# Minibinder substitutions against a Riemerella DNA-packaging protein

The target was a DNA-packaging protein from Riemerella, possibly a single domain of it.

Target sequence: MRISKQLKEKLRPDKIKSALCLELDISRSTLNRWLSKENDKIANLIVIDAINKITGLTQEEIFEKKQK

Starting binder: SRKAEARRLKRELRRLLRQFEALVAAGKEGSPEAKAVERRIMRAMRRLVAAAGTRRARRIGRFLRKNPDLSAELLRRLFEILEAQ

This is the structural model for those sequences.
């Protein structure tokens, strides 16, 4: 699954991306790998919840809307 | 002891966060009173990360030092990480 443009924009500030790393207890490089296209880790419910807590985005807003 | 200090700081932080939320609800966000509460929250957070002694607390401590102007919302999130430990 691919992350939405909206999430990419919300994570642009270094402070917010770093806060997400603290929430998930992962490195910055690990988070960047998870945010890259076609990575299954971002679809994990724990990760989705952390993104919601840090950014306020819902699951529907986190992922690119696609056909099907 | 360090554990007792951490428990005391957690109680203080819960109190301070409630005070801040009440000020926001009263329309006083950004007031001198609200800013004073925010400063107390930051000070207590720095003490809590020092008392907690965990790797995760040390990561949070570094983040706090690099970002002296964090919102109360982000400080609440970080406090909740520490409380869950």
């Amino acid at each position: 699954m691919r992350i939405s443009k909206q999430l990419k924009e919300k994570l642009r500030p270094d402070k917010i991306k770093s806060a997400l790393c603290l929430e998930l207890d992962i490195s910055r490089s690990t988070l960047n790998r998870w945010l890259s296209k076609e990575n299954d880790k971002i679809a994990n419910l724990i990760v989705i919840d952390a993104i919601n807590k840090i950014t306020g985005l819902t699951q529907e807003e986190i992922f690119e809307k696609k056909q099907k | 002891s360090r554990k007792a200090e951490a428990r005391r700081l957690k109680r203080e932080l819960r109190r301070l966060l409630r005070q801040f939320e009440a000020l926001v609800a009263a329309g006083k966000e950004g007031s001198p009173e609200a800013k004073a509460v925010e400063r107390r929250i930051m000070r207590a957070m720095r003490r809590l990360v020092a008392a907690a002694g965990t790797r995760r607390a040390r990561r949070i401590g570094r983040f706090l030092r690099k970002n002296p102007d964090l919102s109360a919302e982000l400080l609440r999130r970080l406090f909740e990480i520490l409380e869950a430990q």

All structures and binding outcomes here were computed predictions, not experimental measurements.

## Glutamate in place of Gln19, arginine in place of Met42, leucine in place of Arg56

The predicted effect of these binder substitutions on affinity was strongly detrimental against the starting baseline. Arg56 had hydrogen-bonded to the backbone of target Leu22 and Glu23, which leucine's side chain cannot do, while the other two had no steady contact. The variant could not be placed reliably, and no single cause was isolated.

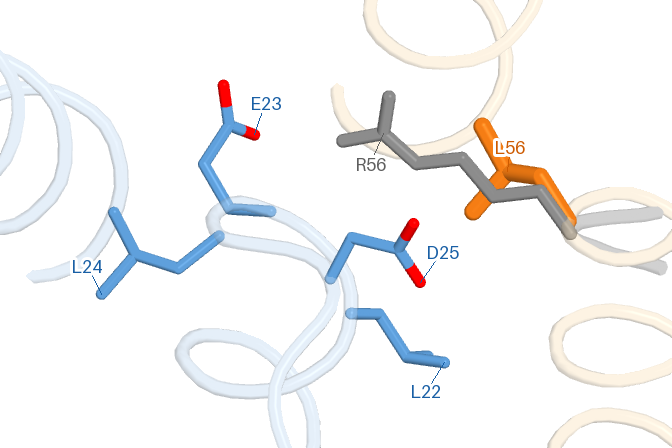
Leucine (orange) in place of Arg56 (gray), overlaid on the earlier pose, with target Leu22 to Asp25 (blue). These views use one predicted model apiece and draw its polar contacts as dashes; some don't hold up in repeat predictions, and the text doesn't count them.

## Leucine in place of Arg59, glutamate in place of Leu70, isoleucine in place of Leu74

Compared with the baseline, these substitutions produced far looser predicted binding, with no dependable pose. Binder Arg59 had touched target Leu22, salt-bridged Asp25 and hydrogen-bonded to the Ile26 backbone, and both binder leucines had rested against target Lys15. Losing the arginine's polar bonds may have contributed.

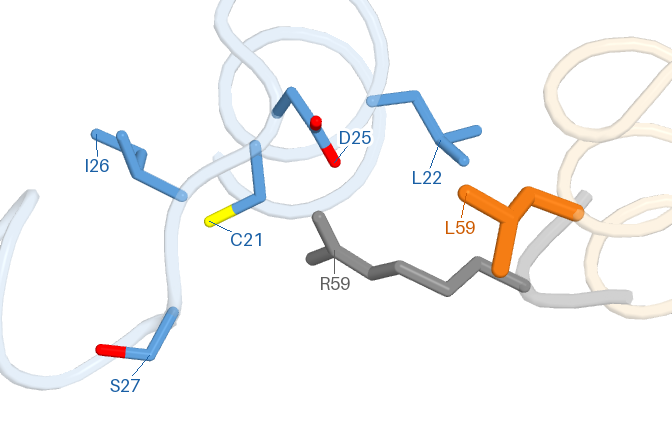
Leucine in place of Arg59, with target Leu22, Asp25 and Ile26.

## Leucine in place of Arg56, glutamine in place of Arg77

Following these substitutions, the target was predicted to be bound far worse than by the baseline. Binder Arg77 had salt-bridged target Glu23 and lain against Ile54 and the like-charged Lys53. Both arginines that engaged target Glu23 were gone, a possible reason why no reliable pose emerged.

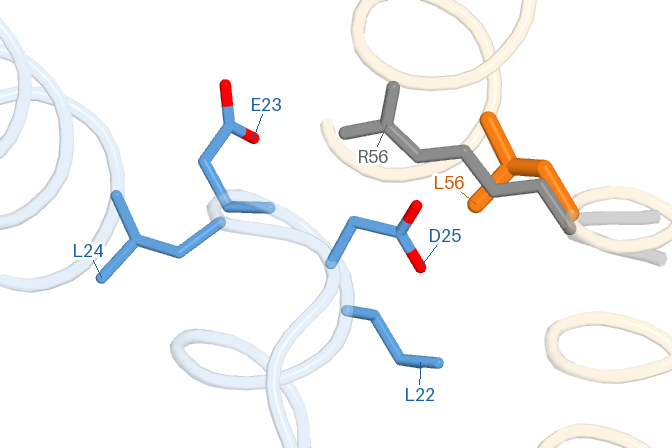
Leucine in place of Arg56, overlaid on the earlier pose, with target Leu22 to Asp25.

## Asparagine in place of Arg55

The expected effect of binder Asn55 on affinity was detrimental. Arg55 had formed a salt bridge with target Asp25, whereas the shorter, neutral asparagine made no lasting contact. The lost charge pair probably mattered in this baseline.

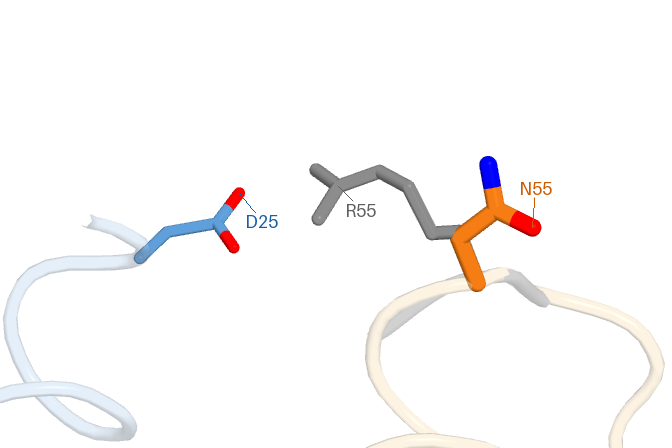
Asparagine in place of Arg55, with target Asp25.

## Isoleucine in place of Leu74

Ile74 in the binder produced looser modelled binding than the baseline. Leu74, in helix 4, had leaned on target Lys15, but isoleucine only grazed target Ile16, and binder Ile81 lost contact with target Glu23. Branching nearer the backbone may have altered how the helix sat.

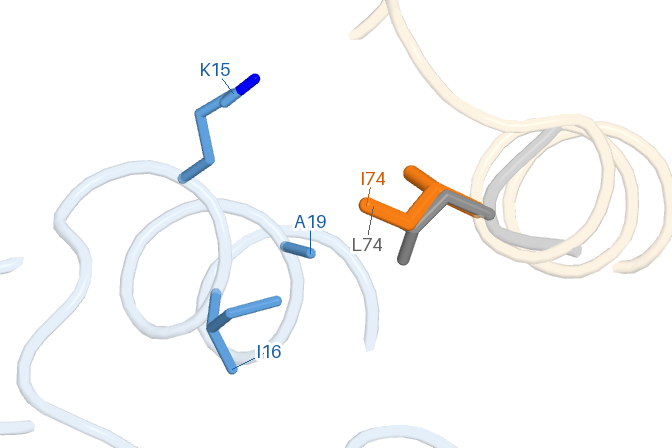
Isoleucine in place of Leu74, with target Lys15, Ile16 and Ala19.

## Aspartate in place of Arg56, valine in place of Ile81

With binder Asp56 and Val81, the target was expected to be bound far worse, and the pose was uncertain. Aspartate could not donate Arg56's hydrogen bonds and may have repelled target Asp25. Valine also shortened a side chain that had touched target Leu22 and Glu23.

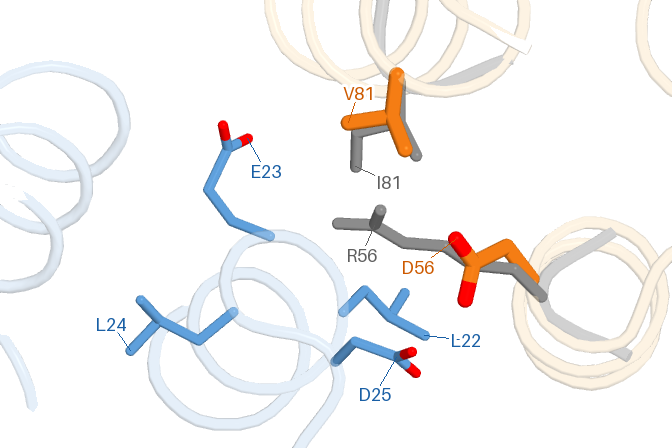
Aspartate in place of Arg56 and valine in place of Ile81, overlaid on the earlier pose, with target Leu22 to Asp25.

## Tyrosine in place of Phe63

The predicted effect of binder Tyr63 on affinity was beneficial, and this variant became the baseline. Phe63, in helix 3, had sat against target Lys15, Ser18 and Leu22. Tyrosine kept those contacts, reached target Ala19 and hydrogen-bonded to the Lys15 backbone. Its hydroxyl apparently added a polar anchor without sacrificing the ring's fit.

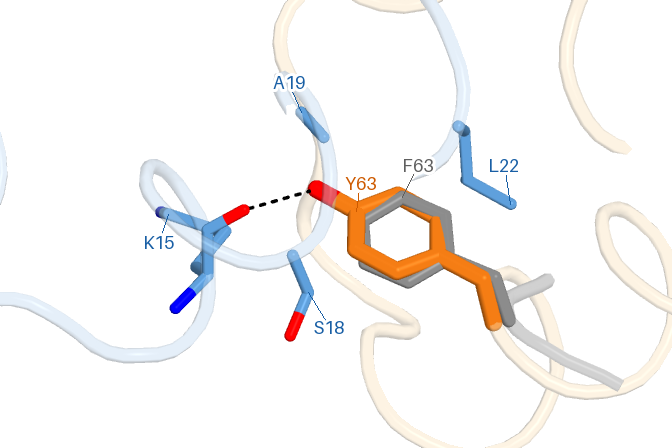
Tyrosine in place of Phe63, with target Lys15, Ser18, Ala19 and Leu22.

## Valine in place of Ala51, serine in place of Glu73

Val51 and Ser73 in the binder produced tighter computed binding than the baseline, and both were carried forward. Neither position, in helices 2 and 4 respectively, touched the target steadily before or after, so contacts did not explain the gain.

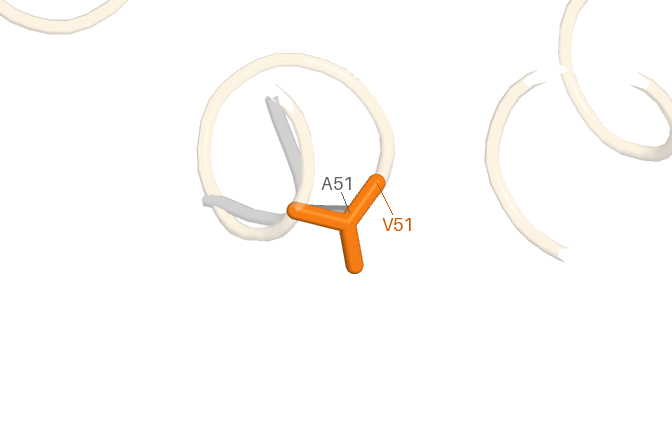
Valine in place of Ala51, with no target residue close enough to draw.

## Leucine in place of Phe79, lysine in place of Ile81

Following these helix 4 substitutions, the target was predicted to be bound far worse. Binder position 79 stayed out of steady contact, while Lys81 traded isoleucine's contact with target Leu22 for a hydrogen bond to the Glu23 backbone. Binder Arg56 lost its bonds to the target backbone and replaced binder Arg55 in a salt bridge with target Asp25.

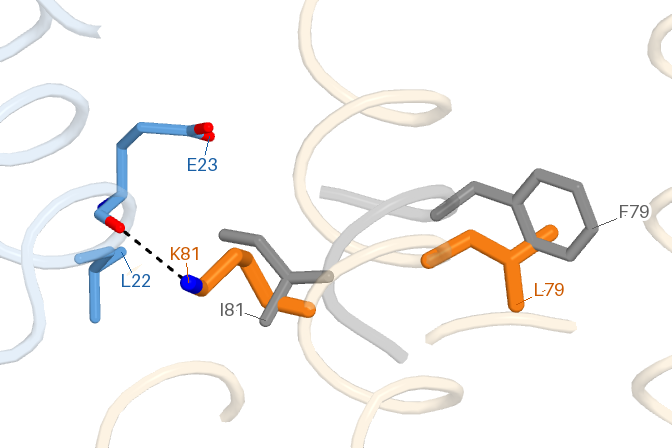
Lysine in place of Ile81 and leucine in place of Phe79, with target Leu22 and Glu23.

## Leucine in place of Arg56

The modelled effect of binder Leu56 alone on affinity was strongly detrimental. Arginine had reached from helix 3 to lie against target Asp25 and bond to the Leu22 and Glu23 backbone. Leucine only brushed target Leu22 and Asp25, presumably leaving that backbone without a hydrogen-bond donor.

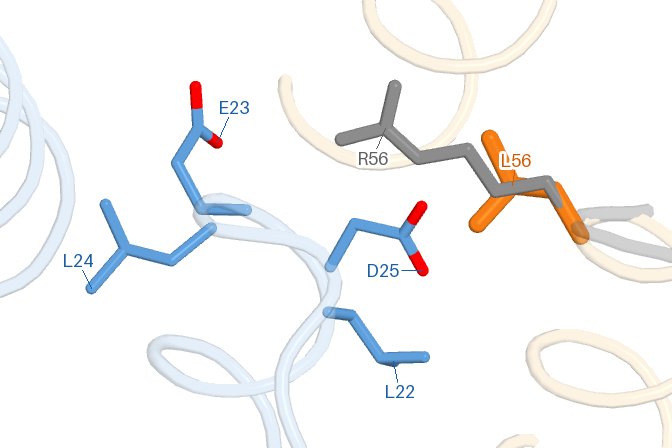
Leucine in place of Arg56, with target Leu22 to Asp25.

## Serine in place of both Arg56 and Ile81

These two binder serines produced far looser predicted binding than the baseline. The pose changed, with Ser56 skimming target Ile42 and Ser81 meeting target Lys41 and Ile42. Serines were probably too short to maintain the old contacts around target Leu22.

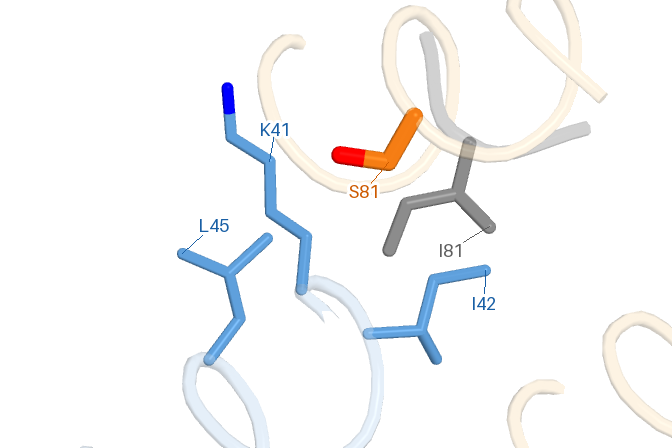
Serine in place of Ile81, the old binder overlaid on the new pose, with target Lys41, Ile42 and Leu45.

## Asparagine in place of Arg59, lysine in place of Arg77

With binder Asn59 and Lys77, the target was expected to be bound far worse, and no trustworthy pose emerged. Asparagine lacked the charge that had paired with target Asp25. Lysine kept a charge for target Glu23 but lacked arginine's broad, flat tip. Either could have been responsible.

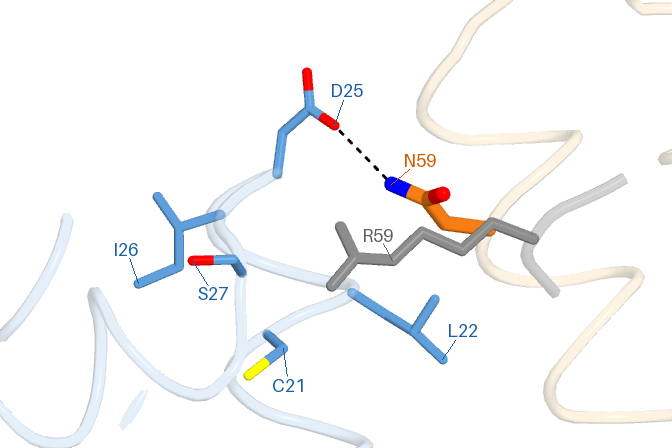
Asparagine in place of Arg59, with target Leu22, Asp25 and Ile26.

## Lysine in place of Ile81

The computed effect of binder Lys81 alone on affinity was strongly detrimental. It again gave up target Leu22 for the Glu23 backbone, and binder Arg56 again lost its backbone bonds while gaining a salt bridge to target Asp25. The two positive side chains may have competed for one site.

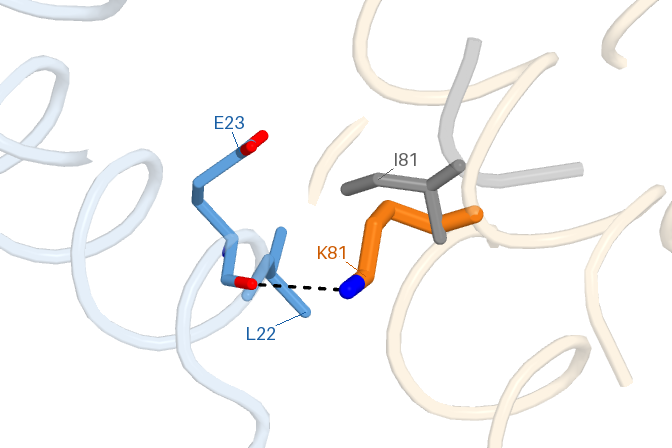
Lysine in place of Ile81, with target Leu22 and Glu23.

## Alanine in place of Val49

Ala49 in binder helix 2 produced looser predicted binding than the baseline. Neither residue contacted the target steadily, yet binder Leu74, Arg77 and Ile81 lost contact with target Lys15, Ile54 and Leu22 respectively, although binder Asp69 gained a backbone hydrogen bond to target Lys15. The smaller side chain may have shifted the binder's internal packing.

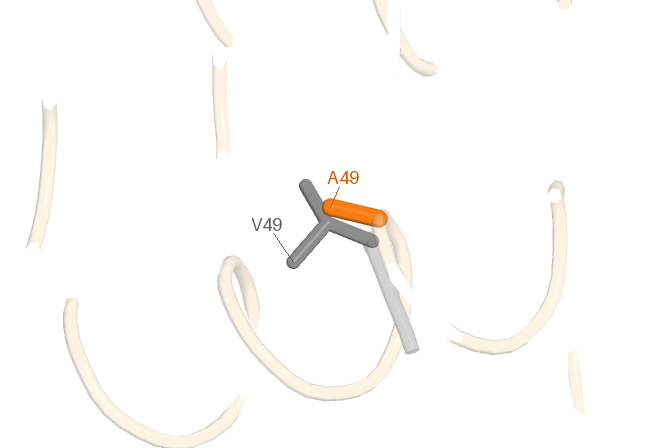
Alanine in place of Val49, with no target residue close enough to draw.

## Glutamate in place of both Arg59 and Asp69

Following these substitutions, the target was predicted to be bound far worse, with no reliable placement. Binder Asp69, in a loop, had only grazed target Lys15. Reversing the charge of binder Arg59 beside target Asp25 seemed the likelier cause, though it was not tested alone.

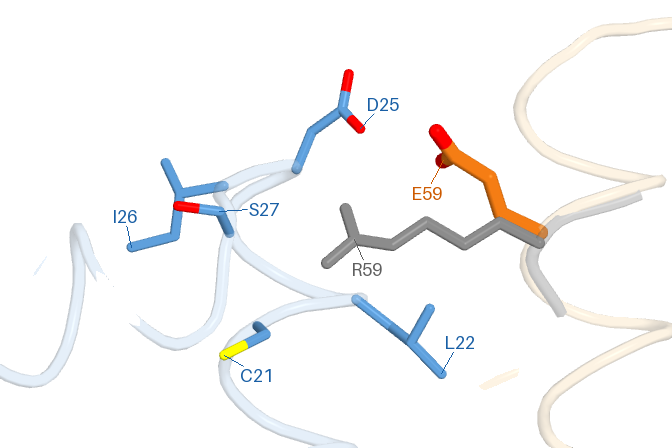
Glutamate in place of Arg59, overlaid on the earlier pose, with target Leu22, Asp25 and Ile26.

## Leucine in place of both Phe20 and Arg56, lysine in place of Ile81

The predicted effect of these substitutions on affinity was beneficial, and all three entered the baseline. Binder Leu56 gave up arginine's backbone bonds but lay against target Asp25, while Lys81 left target Leu22 and bonded to the Glu23 backbone. Binder Arg55 lost its salt bridge, and Leu74 its contact with target Lys15.

Leu56 and Lys81 had each been very unfavorable alone. Together, lysine plausibly supplied the missing donor while leucine removed its competitor. Position 20, in binder helix 1, had no steady target contact before or after, but a contribution from it could not be excluded.

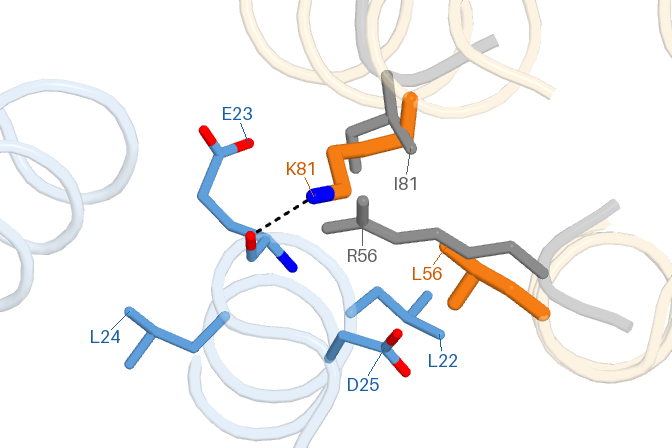
Leucine in place of Arg56 and lysine in place of Ile81, with target Leu22 to Asp25.

## Glutamine in place of Glu38, leucine in place of Phe79

Gln38 and Leu79 in the binder produced predicted binding roughly equivalent to the baseline's and were not kept. Neither position, in helices 2 and 4, held a target contact before or after. Binder Leu78 lost touch with target Leu22 at no evident cost.

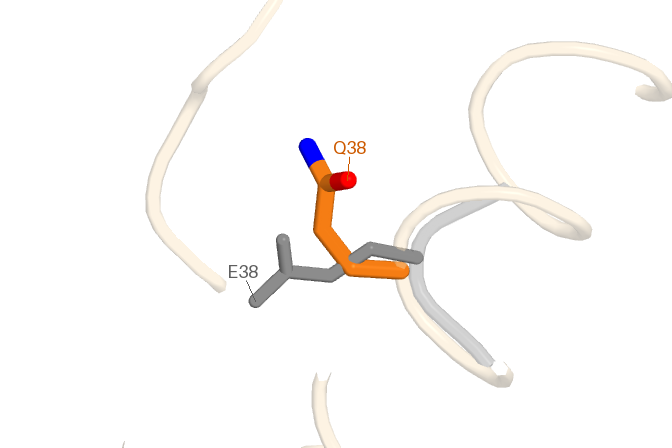
Glutamine in place of Glu38, with no target residue close enough to draw.

## The final design

The best design carried Leu20, Val51, Leu56, Tyr63, Ser73 and Lys81. It had a confidently modelled interface and far better predicted binding than the start.

Final binder: SRKAEARRLKRELRRLLRQLEALVAAGKEGSPEAKAVERRIMRAMRRLVAVAGTRLARRIGRYLRKNPDLSASLLRRLFEKLEAQ

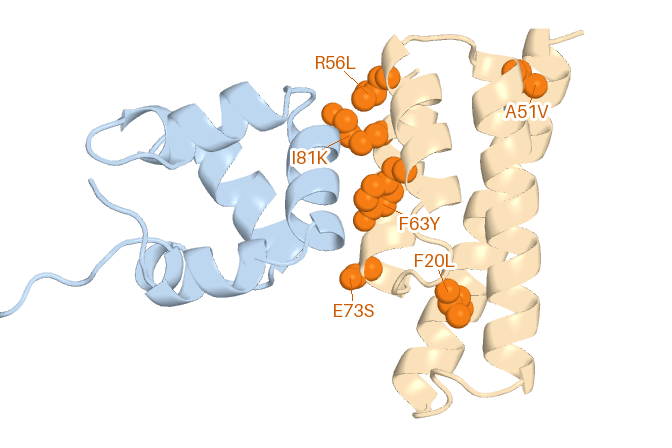
The final complex, with the target pale blue, the binder pale orange and side chains differing from the start as orange spheres.

## What the target wanted from a binder

The predictions favored an interface carried by binder helices 3 and 4. Target Leu22 suited nonpolar binder side chains at Ile60 and Leu78, and an aromatic ring at 63, preferably tyrosine for its bond to the target's Lys15 backbone. Positive binder residues met the target's acids: Arg59 with Asp25, Lys66 with Asp14, and Arg77 with Glu23. Binder loop residues Asn67, Asp69 and Leu70 engaged target Lys15.

The target's Glu23 backbone appeared to want a single donor, either binder Arg56 alongside Ile81 or, as in the best design, Lys81 alongside Leu56. The predictions disfavored supplying both donors or neither, isoleucine at binder position 74, and alanine at 49. Every variant replacing binder Arg59 or Arg77 also fared far worse, although neither was changed alone.